# Designing a minibinder against an Asgard WGR domain-containing protein

The target is a WGR domain-containing protein from the Asgard group.

Target sequence: MTPDVNKTGRYENQEKFKFWSGEIRGNFVTIRFGNIGTSGHCSSKEFPSQAAAENFLKKRKEEKIAEGFSLVEEEE

Starting binder sequence: SISEKEIEDLIDEIMVEIGAKPEDRGVIRQYIREARDNGFSEDGKTGLMELLDISEDEANKIVRRVRKAMQ

All structures and outcomes here are computed predictions, and none has been confirmed by experiment.

## E to L at position 23

With E to L at position 23, predicted binding is essentially unchanged, and the starting design remains the running best. In the binder's second helix, E23 rests against target K45 and P48. Leucine keeps P48 and trades K45 for target E46 and F47, while binder E50 loses its hydrogen bond to target W20. An acid is apparently not essential at position 23.

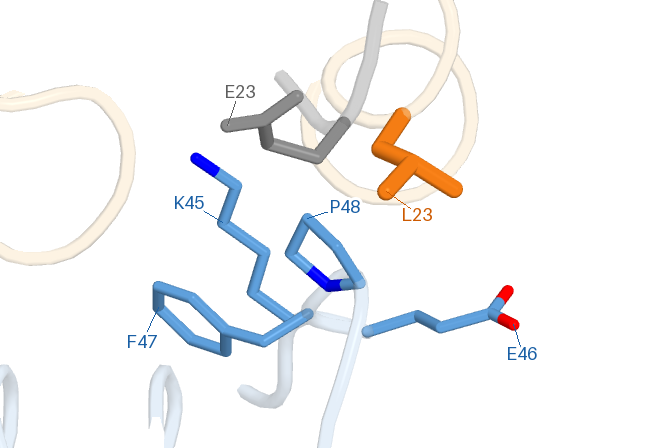
E to L at position 23 beside target K45, E46, F47 and P48, with the old side chain gray, the new one orange and target residues blue. Each close-up shows one of several predicted models, with close polar atoms joined by dashes; the text follows the consensus of the predictions, so the two can differ.

## Q to R at position 30

The design with Q to R at position 30 ranks worse. Q30, also in the second helix, only grazes target C42, S43 and S44, whereas arginine donates a hydrogen bond to the S44 backbone. That bond may not repay the cost of ordering a long, charged side chain.

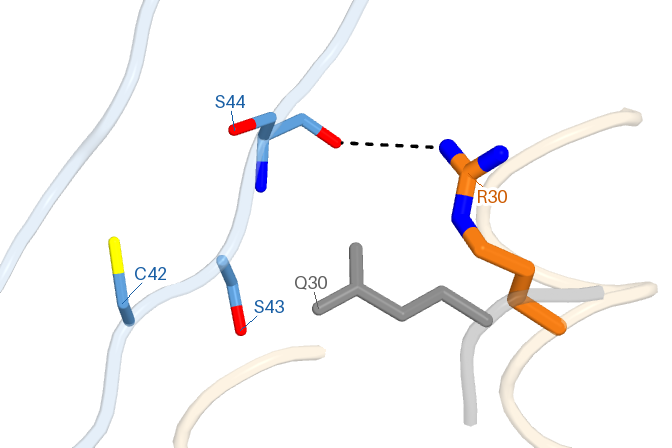
Q to R at position 30, with target C42, S43 and S44.

## D to V at position 43

Substituting D to V at position 43 reduces predicted binding. Both side chains lie against target H41 from the binder's third helix, but in the valine design binder L51 loses contact with target I31. Valine branches close to the backbone and suits helices poorly, so it may disturb how this helix sits.

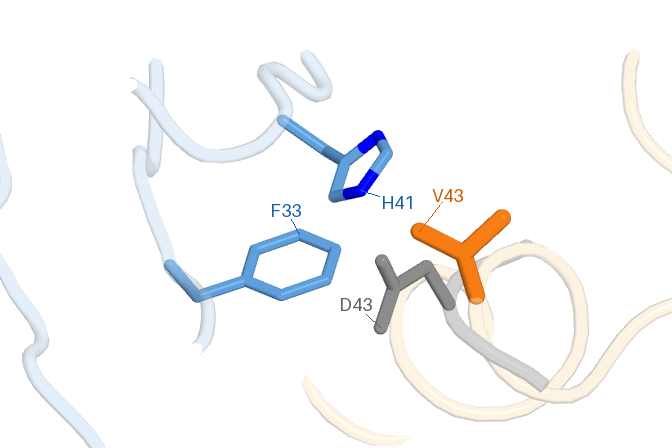
D to V at position 43, with target F33 and H41.

## E to M at position 23

E to M at position 23 ranks worse. Methionine preserves the contacts with target K45 and P48 and adds F47. The contacts do not explain why it falls behind when leucine does not.

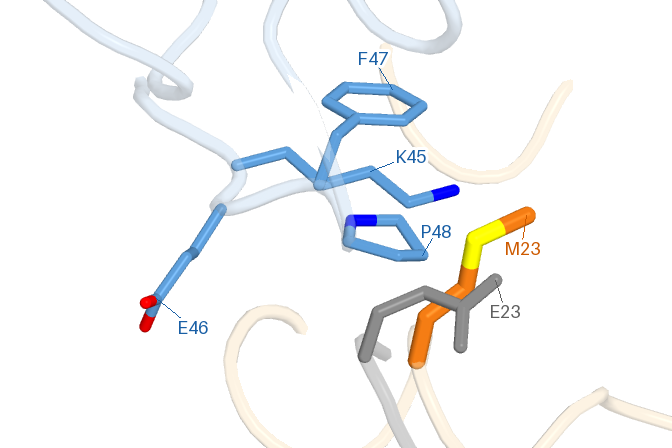
E to M at position 23, with target K45, E46, F47 and P48.

## D to R at position 24, V to T at 27, Q to M at 30 and D to S at 53

Together, D to R at position 24, V to T at 27, Q to M at 30 and D to S at 53 sharply reduce predicted binding. No reliable bound arrangement emerges. In the running best, binder D24 forms a salt bridge with target K45, V27 leans on that same lysine, and the loop residue D53 pairs with target K59 and R60. Removing both acids and placing a positive charge near K45 plausibly hurts, though no substitution can be blamed individually.

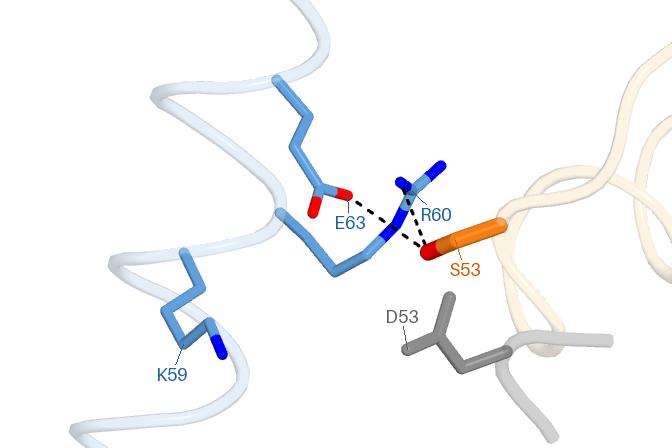
D to S at position 53, with target K59, R60 and E63.

## E to Y at position 23, D to F at 43, E to Q at 50 and L to W at 51

A design combining E to Y at position 23, D to F at 43, E to Q at 50 and L to W at 51 ranks far worse. Its placement on the target is uncertain. Binder E50 ordinarily hydrogen-bonds to target W20, touches I31 and forms salt bridges with R60 and K64, while binder L51 nestles among target I31, S43, S44, K45 and F56. Glutamine cannot supply the charge and tryptophan may be too large, but the other new aromatic rings could also contribute.

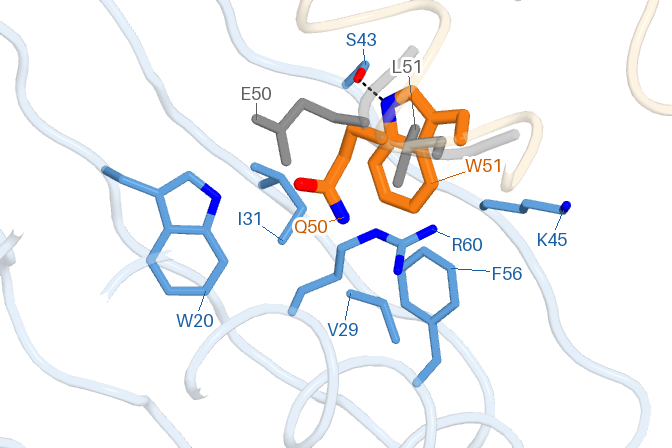
L to W at position 51 and E to Q at 50, with target W20, V29, I31, S43, K45, F56 and R60.

## A to R at position 69

A to R at position 69 leaves predicted binding about the same, and it is not retained. Neither side chain makes lasting contact with the target from the binder's fourth helix, which probably explains the tolerance.

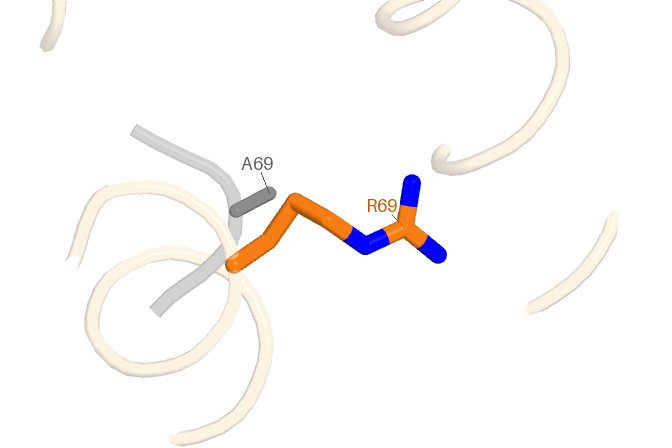
A to R at position 69, with no target residue near enough to be drawn.

## D to E at position 24

Predicted binding is greatly reduced by D to E at position 24. Glutamate keeps the salt bridge to target K45 and also lies against that lysine, so the contacts do not account for the loss. The shorter aspartate may give a spacing that suits the rest of the interface. Conserving charge is not enough here.

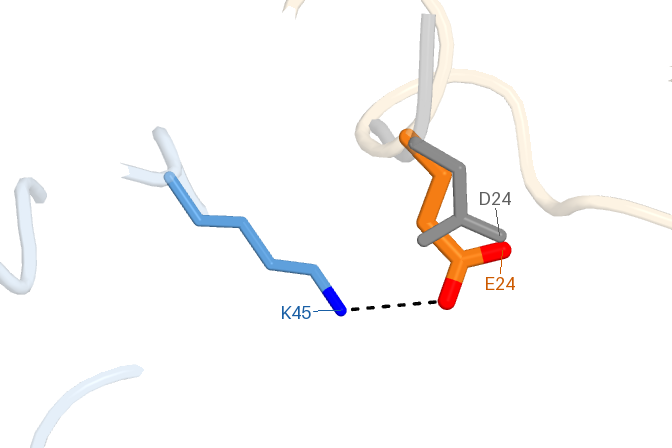
D to E at position 24, with target K45.

## M to W at position 49

With M to W at position 49, the design ranks worse. M49, in the third helix, has no persistent target contact, and tryptophan merely brushes target R60. Binder E50 gains a backbone hydrogen bond involving R60, but binder D53 loses its salt bridge to target K59. The ring may unsettle its neighbours while burying little surface.

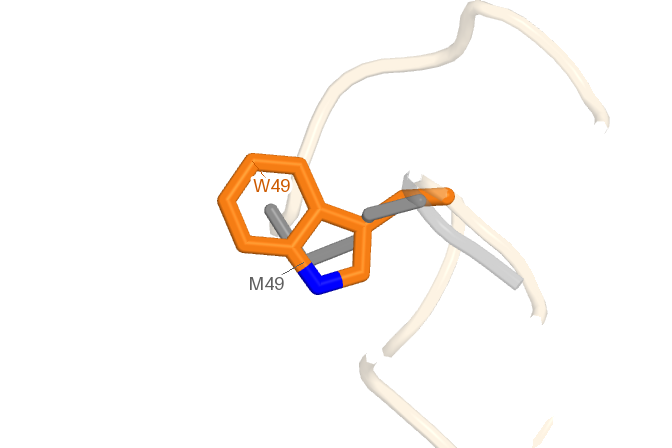
M to W at position 49, with no target residue within drawing range.

## E to R at position 23, D to E at 24, Q to A at 30 and E to W at 50

Combining E to R at position 23, D to E at 24, Q to A at 30 and E to W at 50 greatly reduces predicted binding. The complex cannot be modelled with confidence. The substitution at 24 is already costly alone. In addition, arginine brings positive charge toward target K45, and tryptophan cannot form the salt bridges to target R60 and K64, though their separate effects are unknown.

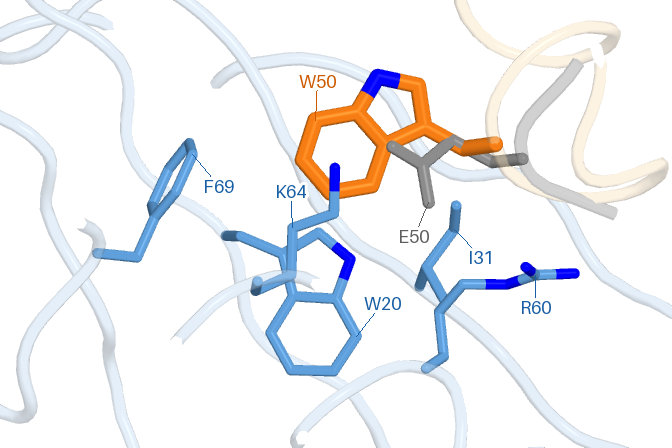
E to W at position 50, with target W20, I31, R60, K64 and F69.

## G to R at position 44

G to R at position 44 ranks far worse. Binder G44, in the third helix, only just reaches target H41, and with arginine the binder finds no dependable position. Glycine probably allows a close approach that a long side chain obstructs.

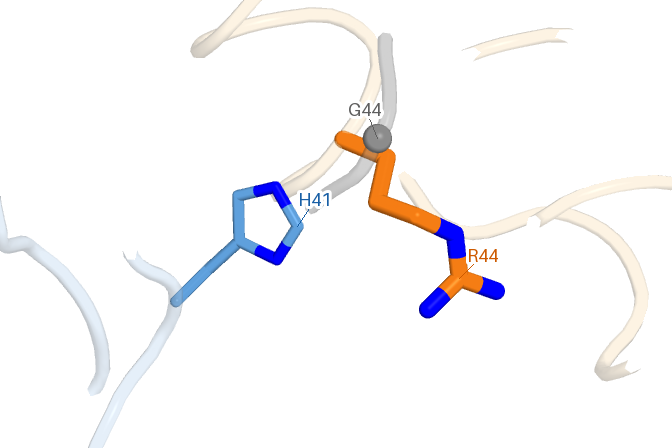
G to R at position 44, with target H41.

## E to K at position 23

After E to K at position 23, predicted binding is much reduced. The model no longer settles on a convincing complex. Since E23 lies against target K45, repulsion between the lysines is a likely cause. That fits the milder outcomes of uncharged leucine and methionine.

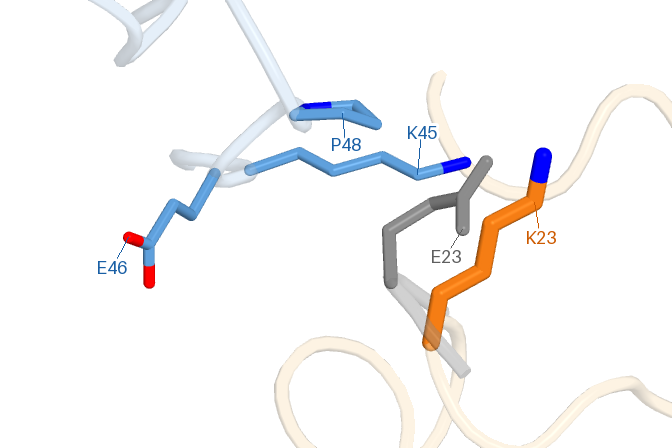
E to K at position 23, with target K45, E46 and P48.

## G to A at position 47

G to A at position 47 improves predicted binding, and this design becomes the running best. In the third helix, glycine scarcely meets target F33 and S43, whereas alanine sets its methyl group against the F33 ring. Binder D43 also reaches F33, binder Q30 hydrogen-bonds to target S43, and binder E50 gains a backbone hydrogen bond involving target R60. Alanine likely fills a small gap while steadying the helix.

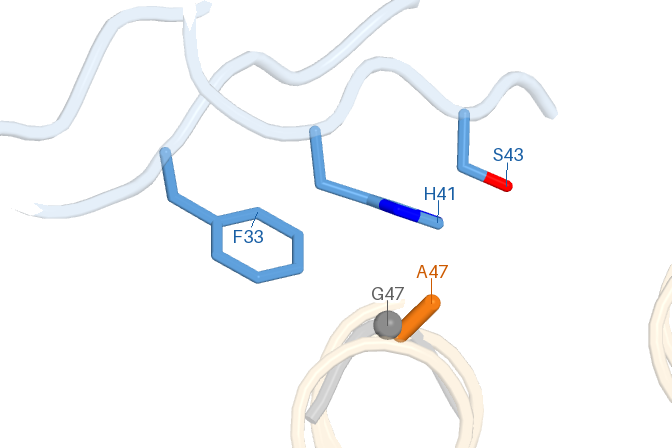
G to A at position 47, with target F33, H41 and S43.

## I to V at position 11, A to G at 20, D to N at 43 and D to E at 53

Adding I to V at position 11, A to G at 20, D to N at 43 and D to E at 53 gives a design that ranks better. It becomes the running best, carrying all of these forward with A47. Binder positions 11, in the first helix, and 20, in a loop, have no steady contact with the target before or after. N43 stays against target H41 but leaves F33.

Binder E53 keeps the salt bridge to target K59, gives up the one to R60 and gains contact with F56, while remaining near the like-charged E63. Its extra methylene may help it reach the aromatic ring, but the improvement belongs to the group as a whole.

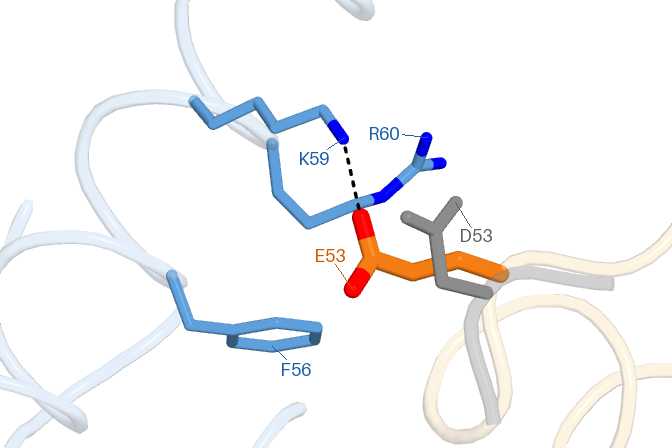
D to E at position 53, with target F56, K59 and R60.

## T to I at position 46

Predicted binding is about unchanged with T to I at position 46, so threonine stays. Both residues rest on target F33 from the third helix. The more hydrophobic isoleucine finds no new partner, suggesting that threonine already provides the useful contact.

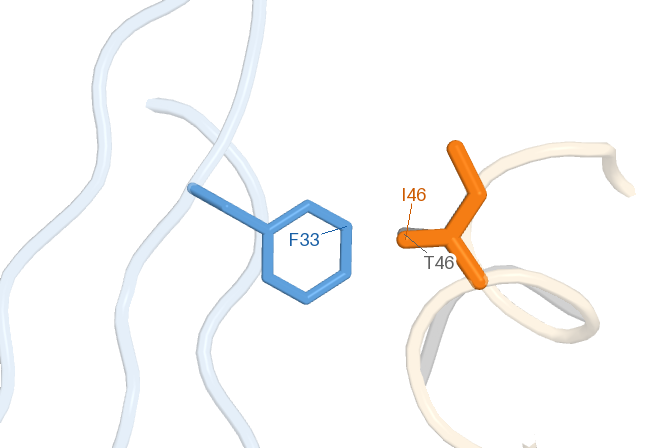
T to I at position 46, with target F33.

## D to T at position 24, T to Y at 46, E to N at 50 and L to M at 52

The combination of D to T at position 24, T to Y at 46, E to N at 50 and L to M at 52 ranks far worse. It yields no trustworthy binding geometry. The acids that pair with target K45, R60 and K64 are gone, and tyrosine may crowd target F33, while binder L52 has only a glancing contact with K45 to lose. Lost charge pairing is a reasonable but unisolated explanation.

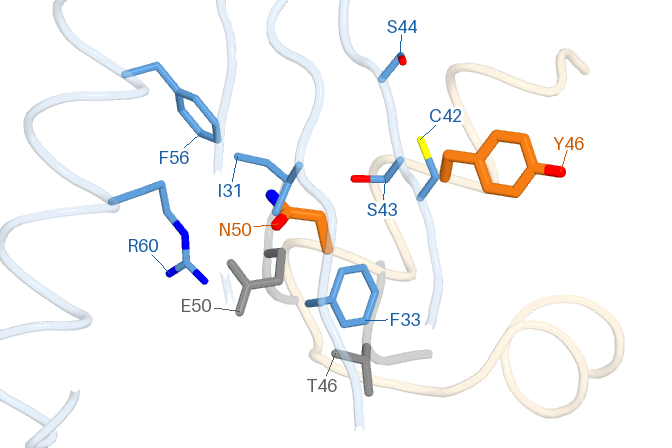
E to N at position 50 and T to Y at 46, with target I31, F33, C42, S43, S44, F56 and R60.

## E to N at position 53

E to N at position 53 reduces predicted binding. Asparagine hydrogen-bonds to target R60 and E63 but gives up both the contact with F56 and the salt bridge to K59. Those interactions appear to be worth more than the new bonds and the relief of repulsion from E63.

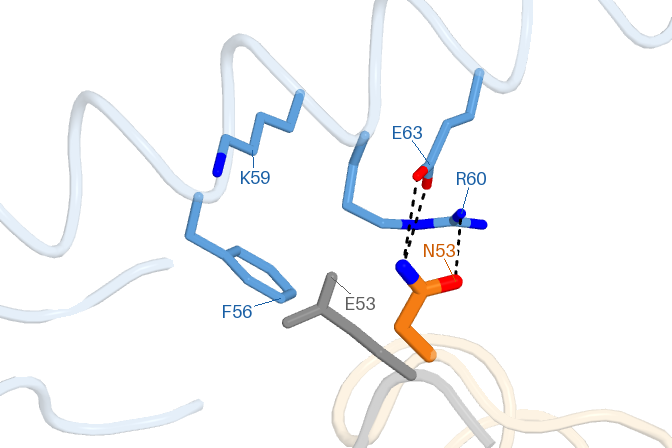
E to N at position 53, with target F56, K59, R60 and E63.

## L to V at position 51

The design with L to V at position 51 ranks far worse. Valine retains contact with target S43 and K45, including the backbone hydrogen bond to K45, but no longer reaches I31, S44 or F56. New hydrogen bonds from binder N43 and A47 to target H41 and S43, respectively, do not compensate. The shorter side chain probably leaves a hydrophobic hollow unfilled.

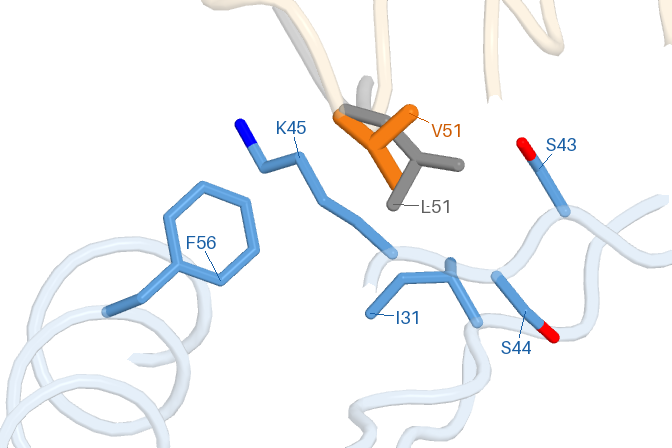
L to V at position 51, with target I31, S43, S44, K45 and F56.

## The final design

The best design overall carries I to V at position 11, A to G at 20, D to N at 43, G to A at 47 and D to E at 53. It ranks far better than the start, and its interface is predicted with confidence.

Final binder sequence: SISEKEIEDLVDEIMVEIGGKPEDRGVIRQYIREARDNGFSENGKTALMELLEISEDEANKIVRRVRKAMQ

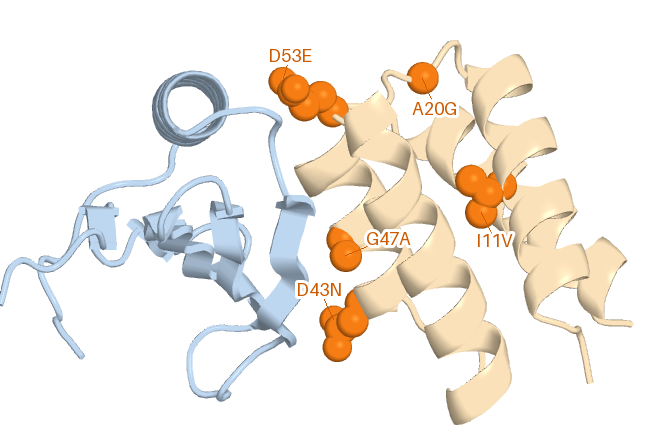
The whole final complex, with the target pale blue, the binder pale orange and side chains that differ from the start as orange spheres.

## What this target wants from a binder

The predictions favor a closely fitted nonpolar centre bordered by acids. On the binder's third helix, position 51 needs leucine's reach toward target I31 and F56. Alanine at 47 and threonine or isoleucine at 46 cover target F33. Beside target H41, the favored choices are glycine at binder position 44 and asparagine or aspartate at 43.

Around this centre, the predictions favor aspartate specifically at binder position 24, with V27 alongside, to meet target K45. Glutamate at 53 pairs with target K59 and touches F56. Glutamate at 50 engages target W20, R60 and K64, although it is only ever replaced together with other residues.

The changes to avoid, by these predictions, are lysine or methionine at binder position 23, arginine at 30 or 44, glutamate at 24, valine at 43 or 51, tryptophan at 49 and asparagine at 53. An added contact or a conserved charge does not by itself improve predicted binding, and the clearest gain from a single substitution comes from one methyl group placed against target F33.